# Editing a minibinder against the sporulation protein YabP

The starting design was a 91-residue minibinder that set the side chains of five strands against a mostly β-stranded surface of YabP, a sporulation protein from a Bacillota bacterium.

Target sequence: MENKLKVEEHHRLVLVDREQMEVSGVQGVVNFDDQEIVVETNRGILKITGSDLHIKHLDLEAGKMEVEGLFAALEYSQSPGAKGKGLLGRLFR

Starting design: SKVTLEAVKEVAKEAVEEIRRRPDYDPNEAHFLKARLRLESGEEVSLNVLLQPGNEVFVNVRRGDKYSFVEWKIEDGEFVFVKMRGFEFEQ

Modelled complex:
């Protein structure tokens, strides 16, 4: 019997041409605007920085997010599985 | 001071109306708006409202170091609750 992989349990990030991004493993959205998107993932808090960012699609049931814009930076701010409540507060503006 | 789901919903309704009045509004794209909810204590709570195609509404609610979100779908002009997560809202 073939194991059924749960894609939403893996965190994947696909970035195309610095203009389109697909993210999986998304558990919540901490903040979003046209220059910054901060999401909670199963591998930690991910901060996405850029310009003209807009969420094309958000499906928290599937744990997937699609973003368009001009991407500048990606930063992970917690270890996978960390309890970093205080660090998350420092990332919120 | 209380952050109630009904108060968030009212702000979200106003935000959706404002989004739909924008010259660049496109129902086939997601649009967002930053809003504030002022509590009786005078504290302001930050809201980020996302209106997605298919009349899906997502609201991120930030209060200090904490966040939550709530989702509705607009059906026949009414906000129909889908789900929420994060700190508890008081009714």
């Amino acid at each position: 019997m073939e194991n059924k992989l749960k894609v939403e349990e893996h965190h994947r990030l696909v970035l195309v041409d610095r203009e389109q991004m697909e993210v999986s493993g998304v558990q919540g959205v901490v903040n979003f605007d046209d220059q910054e998107i901060v999401v909670e993932t199963n591998r930690g808090i991910l901060k996405i920085t850029g310009s003209d960012l807009h969420i094309k699609h958000l499906d928290l049931e599937a744990g997937k997010m699609e973003v368009e814009g001009l991407f500048a930076a990606l930063e992970y701010s917690q270890s996978p599985g960390a309890k970093g409540k205080g660090l998350l507060g420092r990332l919120f503006r | 001071s209380k952050v109630t789901l009904e108060a968030v919903k009212e702000v979200a309704k106003e935000a959706v109306e404002e989004i739909r009045r924008r010259p660049d509004y496109d129902p086939n794209e997601a649009h967002f708006l930053k809003a504030r909810l002022r509590l009786e204590s005078g504290e302001e709570v930050s809201l980020n409202v996302l209106l997605q195609p298919g009349n899906e509404v997502f609201v991120n609610v930030r209060r200090g170091d904490k966040y939550s979100f709530v989702e509705w779908k607009i059906e026949d002009g009414e906000f129909v609750f889908v789900k929420m997560r994060g700190f508890e809202f008081e009714q």

The binder's Leu50 and Phe58 met a hydrophobic patch formed by the target's Val29, Phe32, Ile55, Leu58 and Leu60. Around them, binder Gln52 and Asn60 hydrogen-bonded to the target's backbone, while binder Lys34, Lys83 and Arg85 paired with the target's Asp33, Glu61 and Glu40, respectively.

All structures and binding effects here were computed, and none was measured. Each step edited the parent sequence, meaning the best design up to that point, and was compared with it.

## Step 1: L50F

L50F in the binder greatly weakened predicted binding. On strand 2, Leu50 had nestled against the target's Phe32, Ile55 and Leu58, whereas the variant could not be placed reliably. Phenylalanine is also hydrophobic, so the trouble was probably shape, with a rigid ring fitting poorly where leucine had sat.

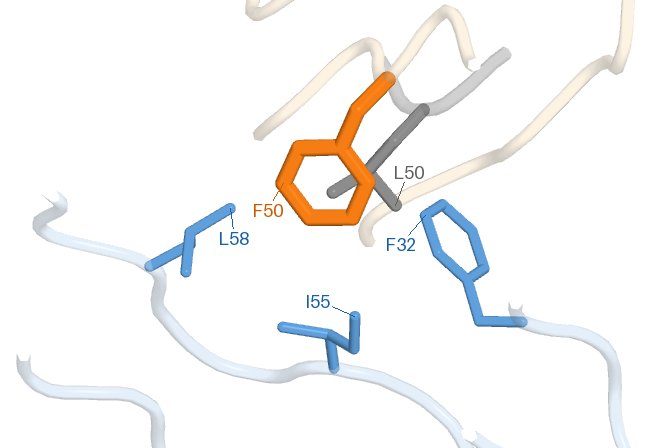
L50F beside target Phe32, Ile55 and Leu58, with the old side chain gray, the new one orange and the target's residues blue. Here and below, any dashes link polar atoms that lie close in one sampled model; the discussion ignores those that don't recur across predictions.

## Step 2: Q52L

Predicted affinity after Q52L was sharply reduced. Gln52, also on strand 2, had touched the target's Leu58 and hydrogen-bonded to its backbone. No dependable complex emerged with leucine, which offers a greasy surface but cannot make that side-chain bond.

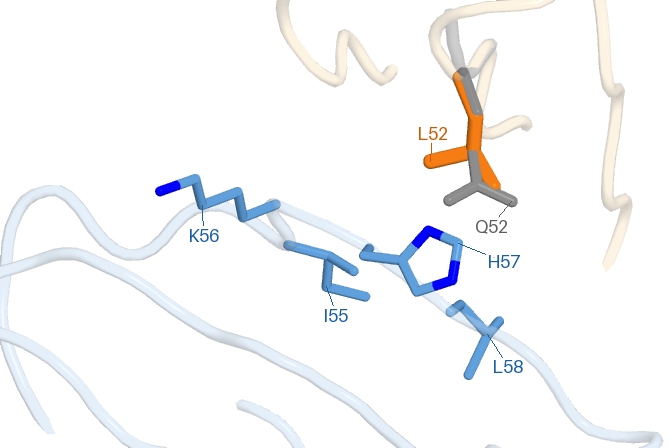
Q52L laid onto the parent's pose, near target Lys56, His57 and Leu58.

## Step 3: R85L

Introduced into this binder, R85L was a setback for predicted binding. From strand 5, Arg85 had formed a salt bridge with the target's Glu40 and a hydrogen bond to the backbone of Gln27. Leucine can do neither, which may explain why the variant's placement was uncertain.

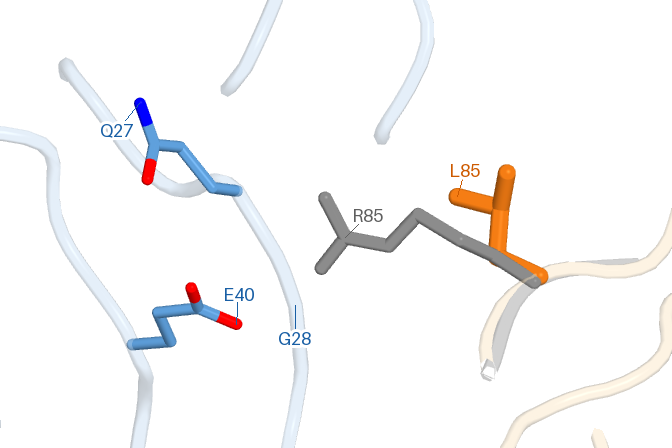
R85L laid onto the parent's pose, near target Gln27, Gly28 and Glu40.

## Step 4: N60K

With N60K, the binder was predicted to bind far worse, and its docking was unresolved. Asn60 on strand 3 had hydrogen-bonded to the backbone of the target's Val29 and Val30. A short amide can both donate and accept hydrogen bonds, while lysine only donates and was probably too long to keep that geometry.

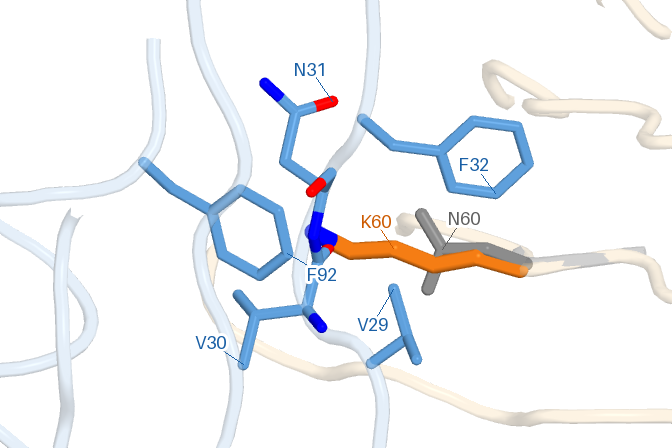
N60K laid onto the parent's pose, near target Val29, Val30 and Asn31.

## Step 5: V49A+L50I+F58H

V49A+L50I+F58H severely weakened modelled binding and left no trustworthy pose. Binder Val49 had only grazed the target's Phe32, but Leu50 and Phe58, the latter on strand 3, had covered the hydrophobic patch. Isoleucine branches closer to the backbone and histidine is more polar, so either could have spoiled the fit.

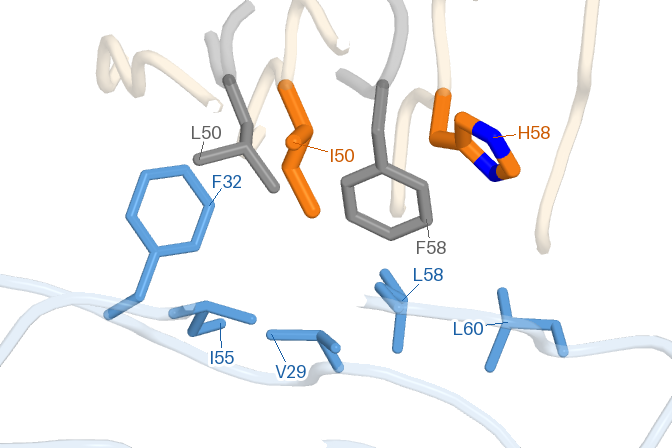
F58H and L50I among target Val29, Phe32, Ile55, Leu58 and Leu60.

## Step 6: R62F

Predicted affinity fell after R62F. Arg62 on strand 3 had rested against Phe92, near the target's C-terminus. An aromatic partner might seem suitable there, yet the variant found no convincing position. That old contact does not explain the loss.

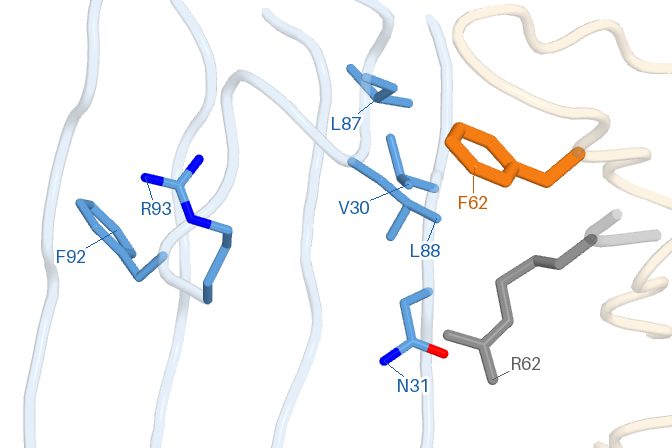
R62F near target Val30, Leu88 and Phe92.

## Step 7: R62V+R85L

R62V+R85L was a predicted setback, with no reliable binding geometry. It replaced the binder arginines facing the target's Phe92 and Glu40 with shorter, uncharged side chains. R85L had already been unfavorable alone, so valine's own effect remained unclear.

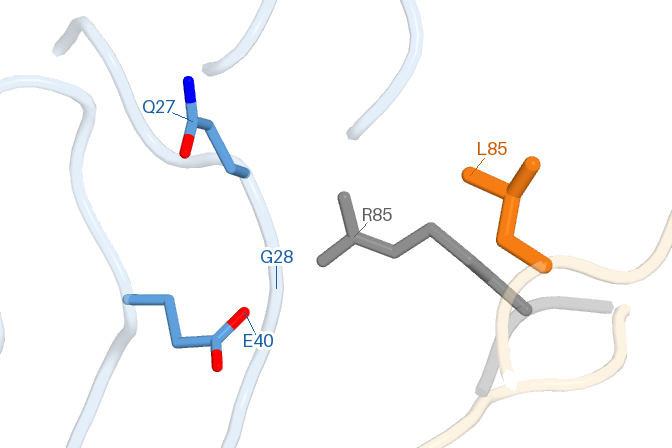
R85L, one edit of the pair, near target Gln27, Gly28 and Glu40.

## Step 8: L50Y+R62P

As for L50Y+R62P, the binder ended up far worse in the prediction and could not be docked with confidence. Tyrosine put a ring where Leu50 had met the target's Phe32, Ile55 and Leu58. Proline replaced the arginine beside target Phe92 and, lacking a backbone NH, may also have disturbed strand 3.

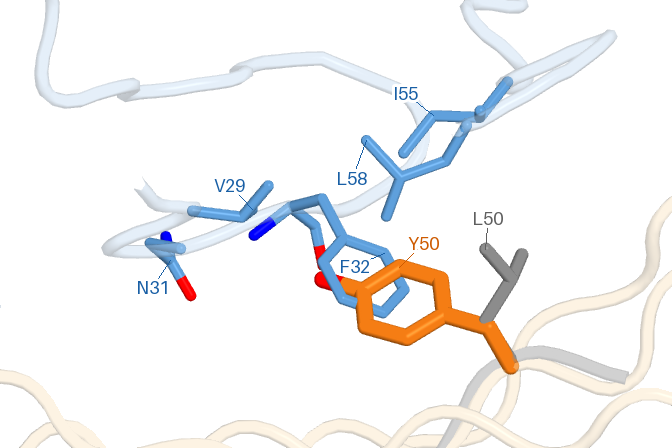
L50Y laid onto the parent's pose, among target Phe32, Ile55 and Leu58.

## Step 9: N48D+L50F

N48D+L50F greatly weakened computed binding, leaving the complex ill-defined. Asn48 on strand 2 had hydrogen-bonded to the target's Asn31 and touched its Phe32. Aspartate swapped that amide for a negative charge, but L50F alone had caused a large loss, so N48D could not be judged separately.

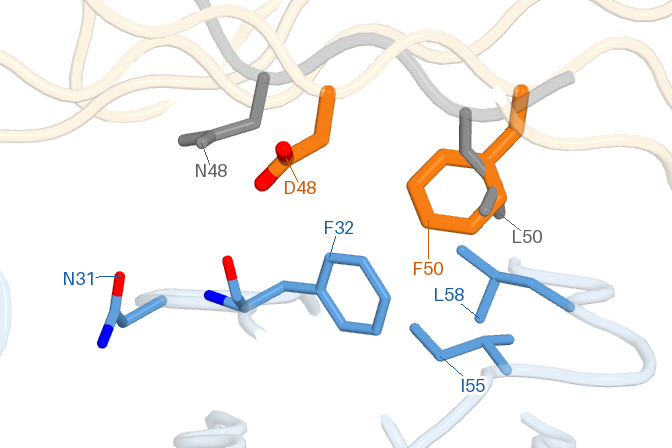
L50F and N48D beside target Asn31, Phe32, Ile55 and Leu58.

## Step 10: Q52D+R62N+E71V

Predicted affinity dropped steeply after Q52D+R62N+E71V, and no credible arrangement was found. Aspartate is shorter than glutamine and lacks its hydrogen-bond donor, so it plausibly lost the link to the target's Leu58 backbone. The other edits, at Arg62 beside target Phe92 and at Glu71, which only brushed target Leu60, may have contributed.

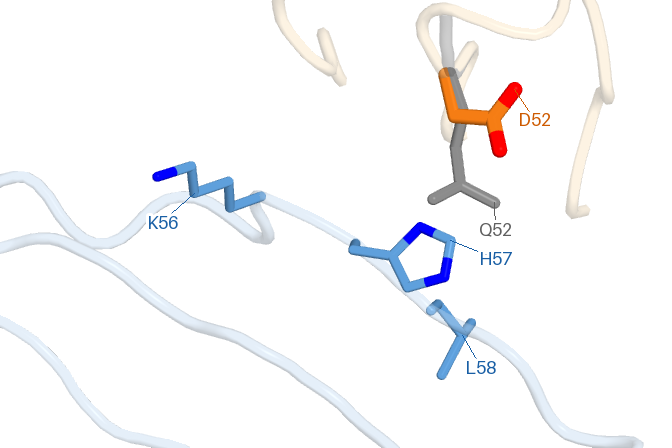
Q52D laid onto the parent's pose, near target Lys56, His57 and Leu58.

## Step 11: K83R

Introduced on its own, K83R was an improvement for predicted binding. Lys83 on strand 5 had formed a salt bridge with Glu61, in a target loop. Arginine kept the bridge and also lay against the glutamate, probably helped by its longer reach and broad guanidinium group. This variant became the parent sequence.

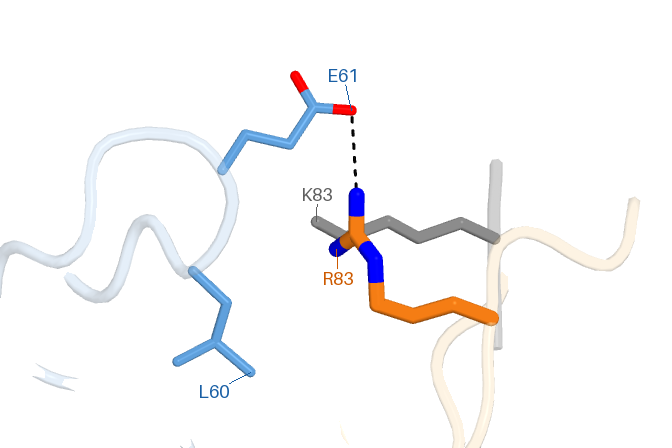
K83R beside target Leu60 and Glu61.

## Step 12: L50W+Y67W+F69Y

With L50W+Y67W+F69Y, the binder was expected to bind far worse, and its position was uncertain. On strand 4, Tyr67 had touched the target's Val30 and Pro80 and hydrogen-bonded to Glu40, while Phe69 had lain against target Gly28 and Leu60. Losing the Tyr67 hydroxyl could have mattered, as could forcing tryptophan into Leu50's place, but the edits were not separable.

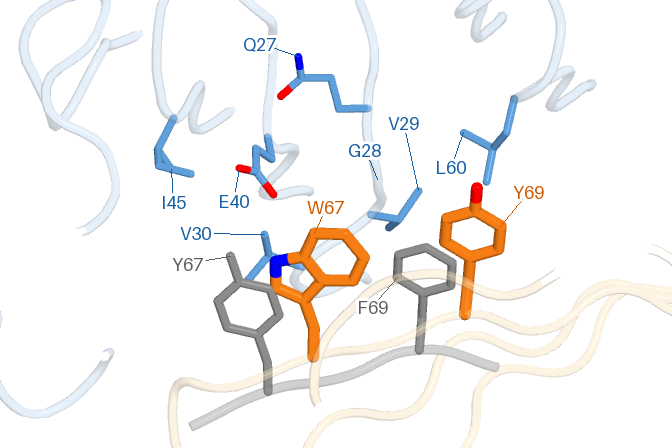
Y67W and F69Y near target Gly28, Val30, Glu40 and Leu60.

## Step 13: F58Y+F69W+R85K

F58Y+F69W+R85K greatly strengthened predicted binding. Binder Tyr58 kept phenylalanine's contacts with the target's Val29, Phe32, Leu58 and Leu60, and added a hydrogen bond to the Val29 backbone. Binder Trp69 likewise stayed against target Gly28 and Leu60 while gaining a bond to the Gln27 backbone. Lys85 preserved the salt bridge to target Glu40.

Elsewhere, binder Lys34 traded its salt bridge with target Asp33 for hydrogen bonds to Asn31 and the Phe32 backbone, and binder Asn48 lost its bond to Asn31. Rings that both cover hydrophobic surface and satisfy backbone groups offer a plausible explanation for the gain, although no edit was isolated. All three entered the parent sequence.

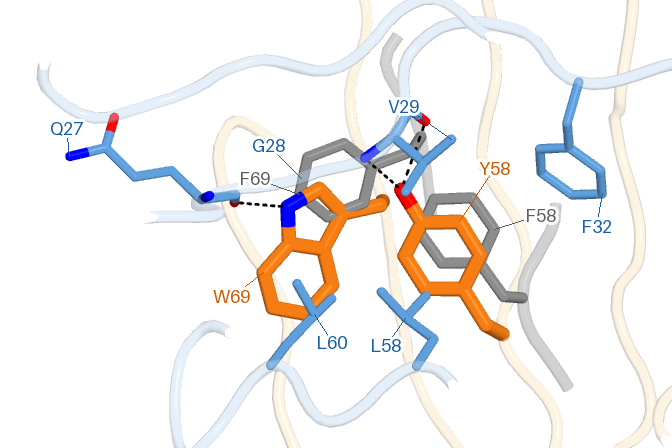
F58Y and F69W against target Gln27, Gly28, Val29, Phe32, Leu58 and Leu60.

## Step 14: A30S+N60F

Modelled affinity was reduced after A30S+N60F. In a binder loop, Ala30 had scarcely reached the target's Ile55 and Lys56, and serine now hydrogen-bonded to the Lys56 backbone. Binder Phe60 touched target Val29, Phe32 and Leu58 but gave up asparagine's backbone bonds. Binder Tyr58 also lost its bond to Val29, while Lys34 and Asn48 returned to their earlier partners. The added hydrophobic contact apparently did not repay the lost backbone bonds.

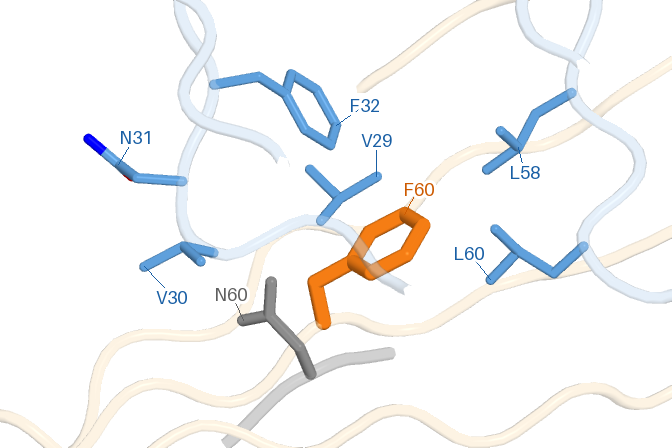
N60F among target Val29, Val30, Phe32 and Leu58.

## Step 15: L50I+Q52V+Y58W

L50I+Q52V+Y58W was a major setback for predicted binding and gave no reliable complex. All three binder positions had touched the target's Leu58. Valine could not reproduce Gln52's backbone bond, isoleucine reshaped the contact at position 50, and tryptophan replaced Tyr58 with a larger ring lacking its hydroxyl. Any of these could have been responsible.

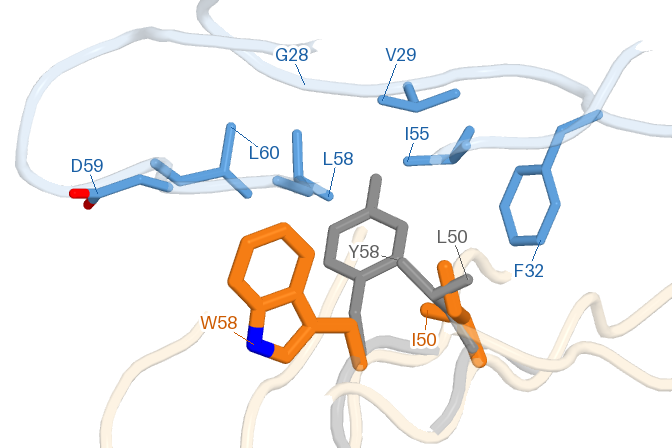
Y58W and L50I laid onto the parent's pose, near target Val29, Phe32, Ile55 and Leu58.

## Step 16: A30S+F32P

As for A30S+F32P, the binder ended up binding better in the prediction. Ser30 again hydrogen-bonded to the target's Lys56 backbone. On strand 1, the binder's Phe32 had touched target Phe32 and Asp33, and proline kept only the former contact. Binder Lys34 lost its bond to the target's Phe32 backbone.

The serine bond may have helped, and proline may have stiffened the neighboring loop, but neither edit was tried alone. Both were carried forward. Serine's presence here also pointed to N60F as the likelier liability in step 14.

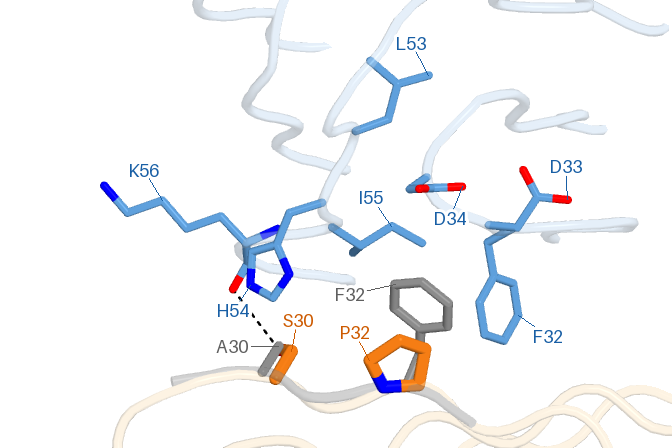
F32P and A30S near target Phe32, Asp33, Ile55 and Lys56.

## The final design

The best design overall carried A30S+F32P+F58Y+F69W+K83R+R85K. It was predicted to bind far better than the starting design, with a confidently modelled interface.

Final sequence: SKVTLEAVKEVAKEAVEEIRRRPDYDPNESHPLKARLRLESGEEVSLNVLLQPGNEVYVNVRRGDKYSWVEWKIEDGEFVFVRMKGFEFEQ

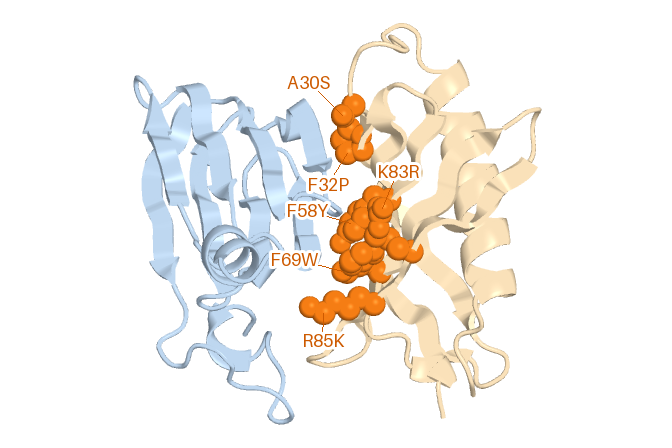
The whole final complex, with the target pale blue, the binder pale orange and the side chains that differ from the start as orange spheres.

## What YabP wants from a binder

The predictions favored a closely fitted hydrophobic center over the target's Val29, Phe32, Ile55, Leu58 and Leu60. That meant leucine at binder position 50, where every variant carrying a ring or isoleucine fared far worse. Tyr58 and Trp69, introduced together, suited the patch by combining aromatic contact with backbone hydrogen bonds.

Around that center, the predictions favored polar side chains that reached the target's backbone: binder Asn60 to Val29 and Val30, Gln52 to Leu58 and, less certainly, Ser30 to Lys56. The target's acids were best met by binder Arg83 at Glu61, and by a positive charge at position 85, alongside Tyr67, at Glu40.

The changes to avoid were hydrophobic replacements for Gln52, Asn60 or the charge at 85, lysine at 60, and any reshaping of Leu50. Binder Arg62, which ended up against target Val30, also seemed best left alone, although its contacts did not show why.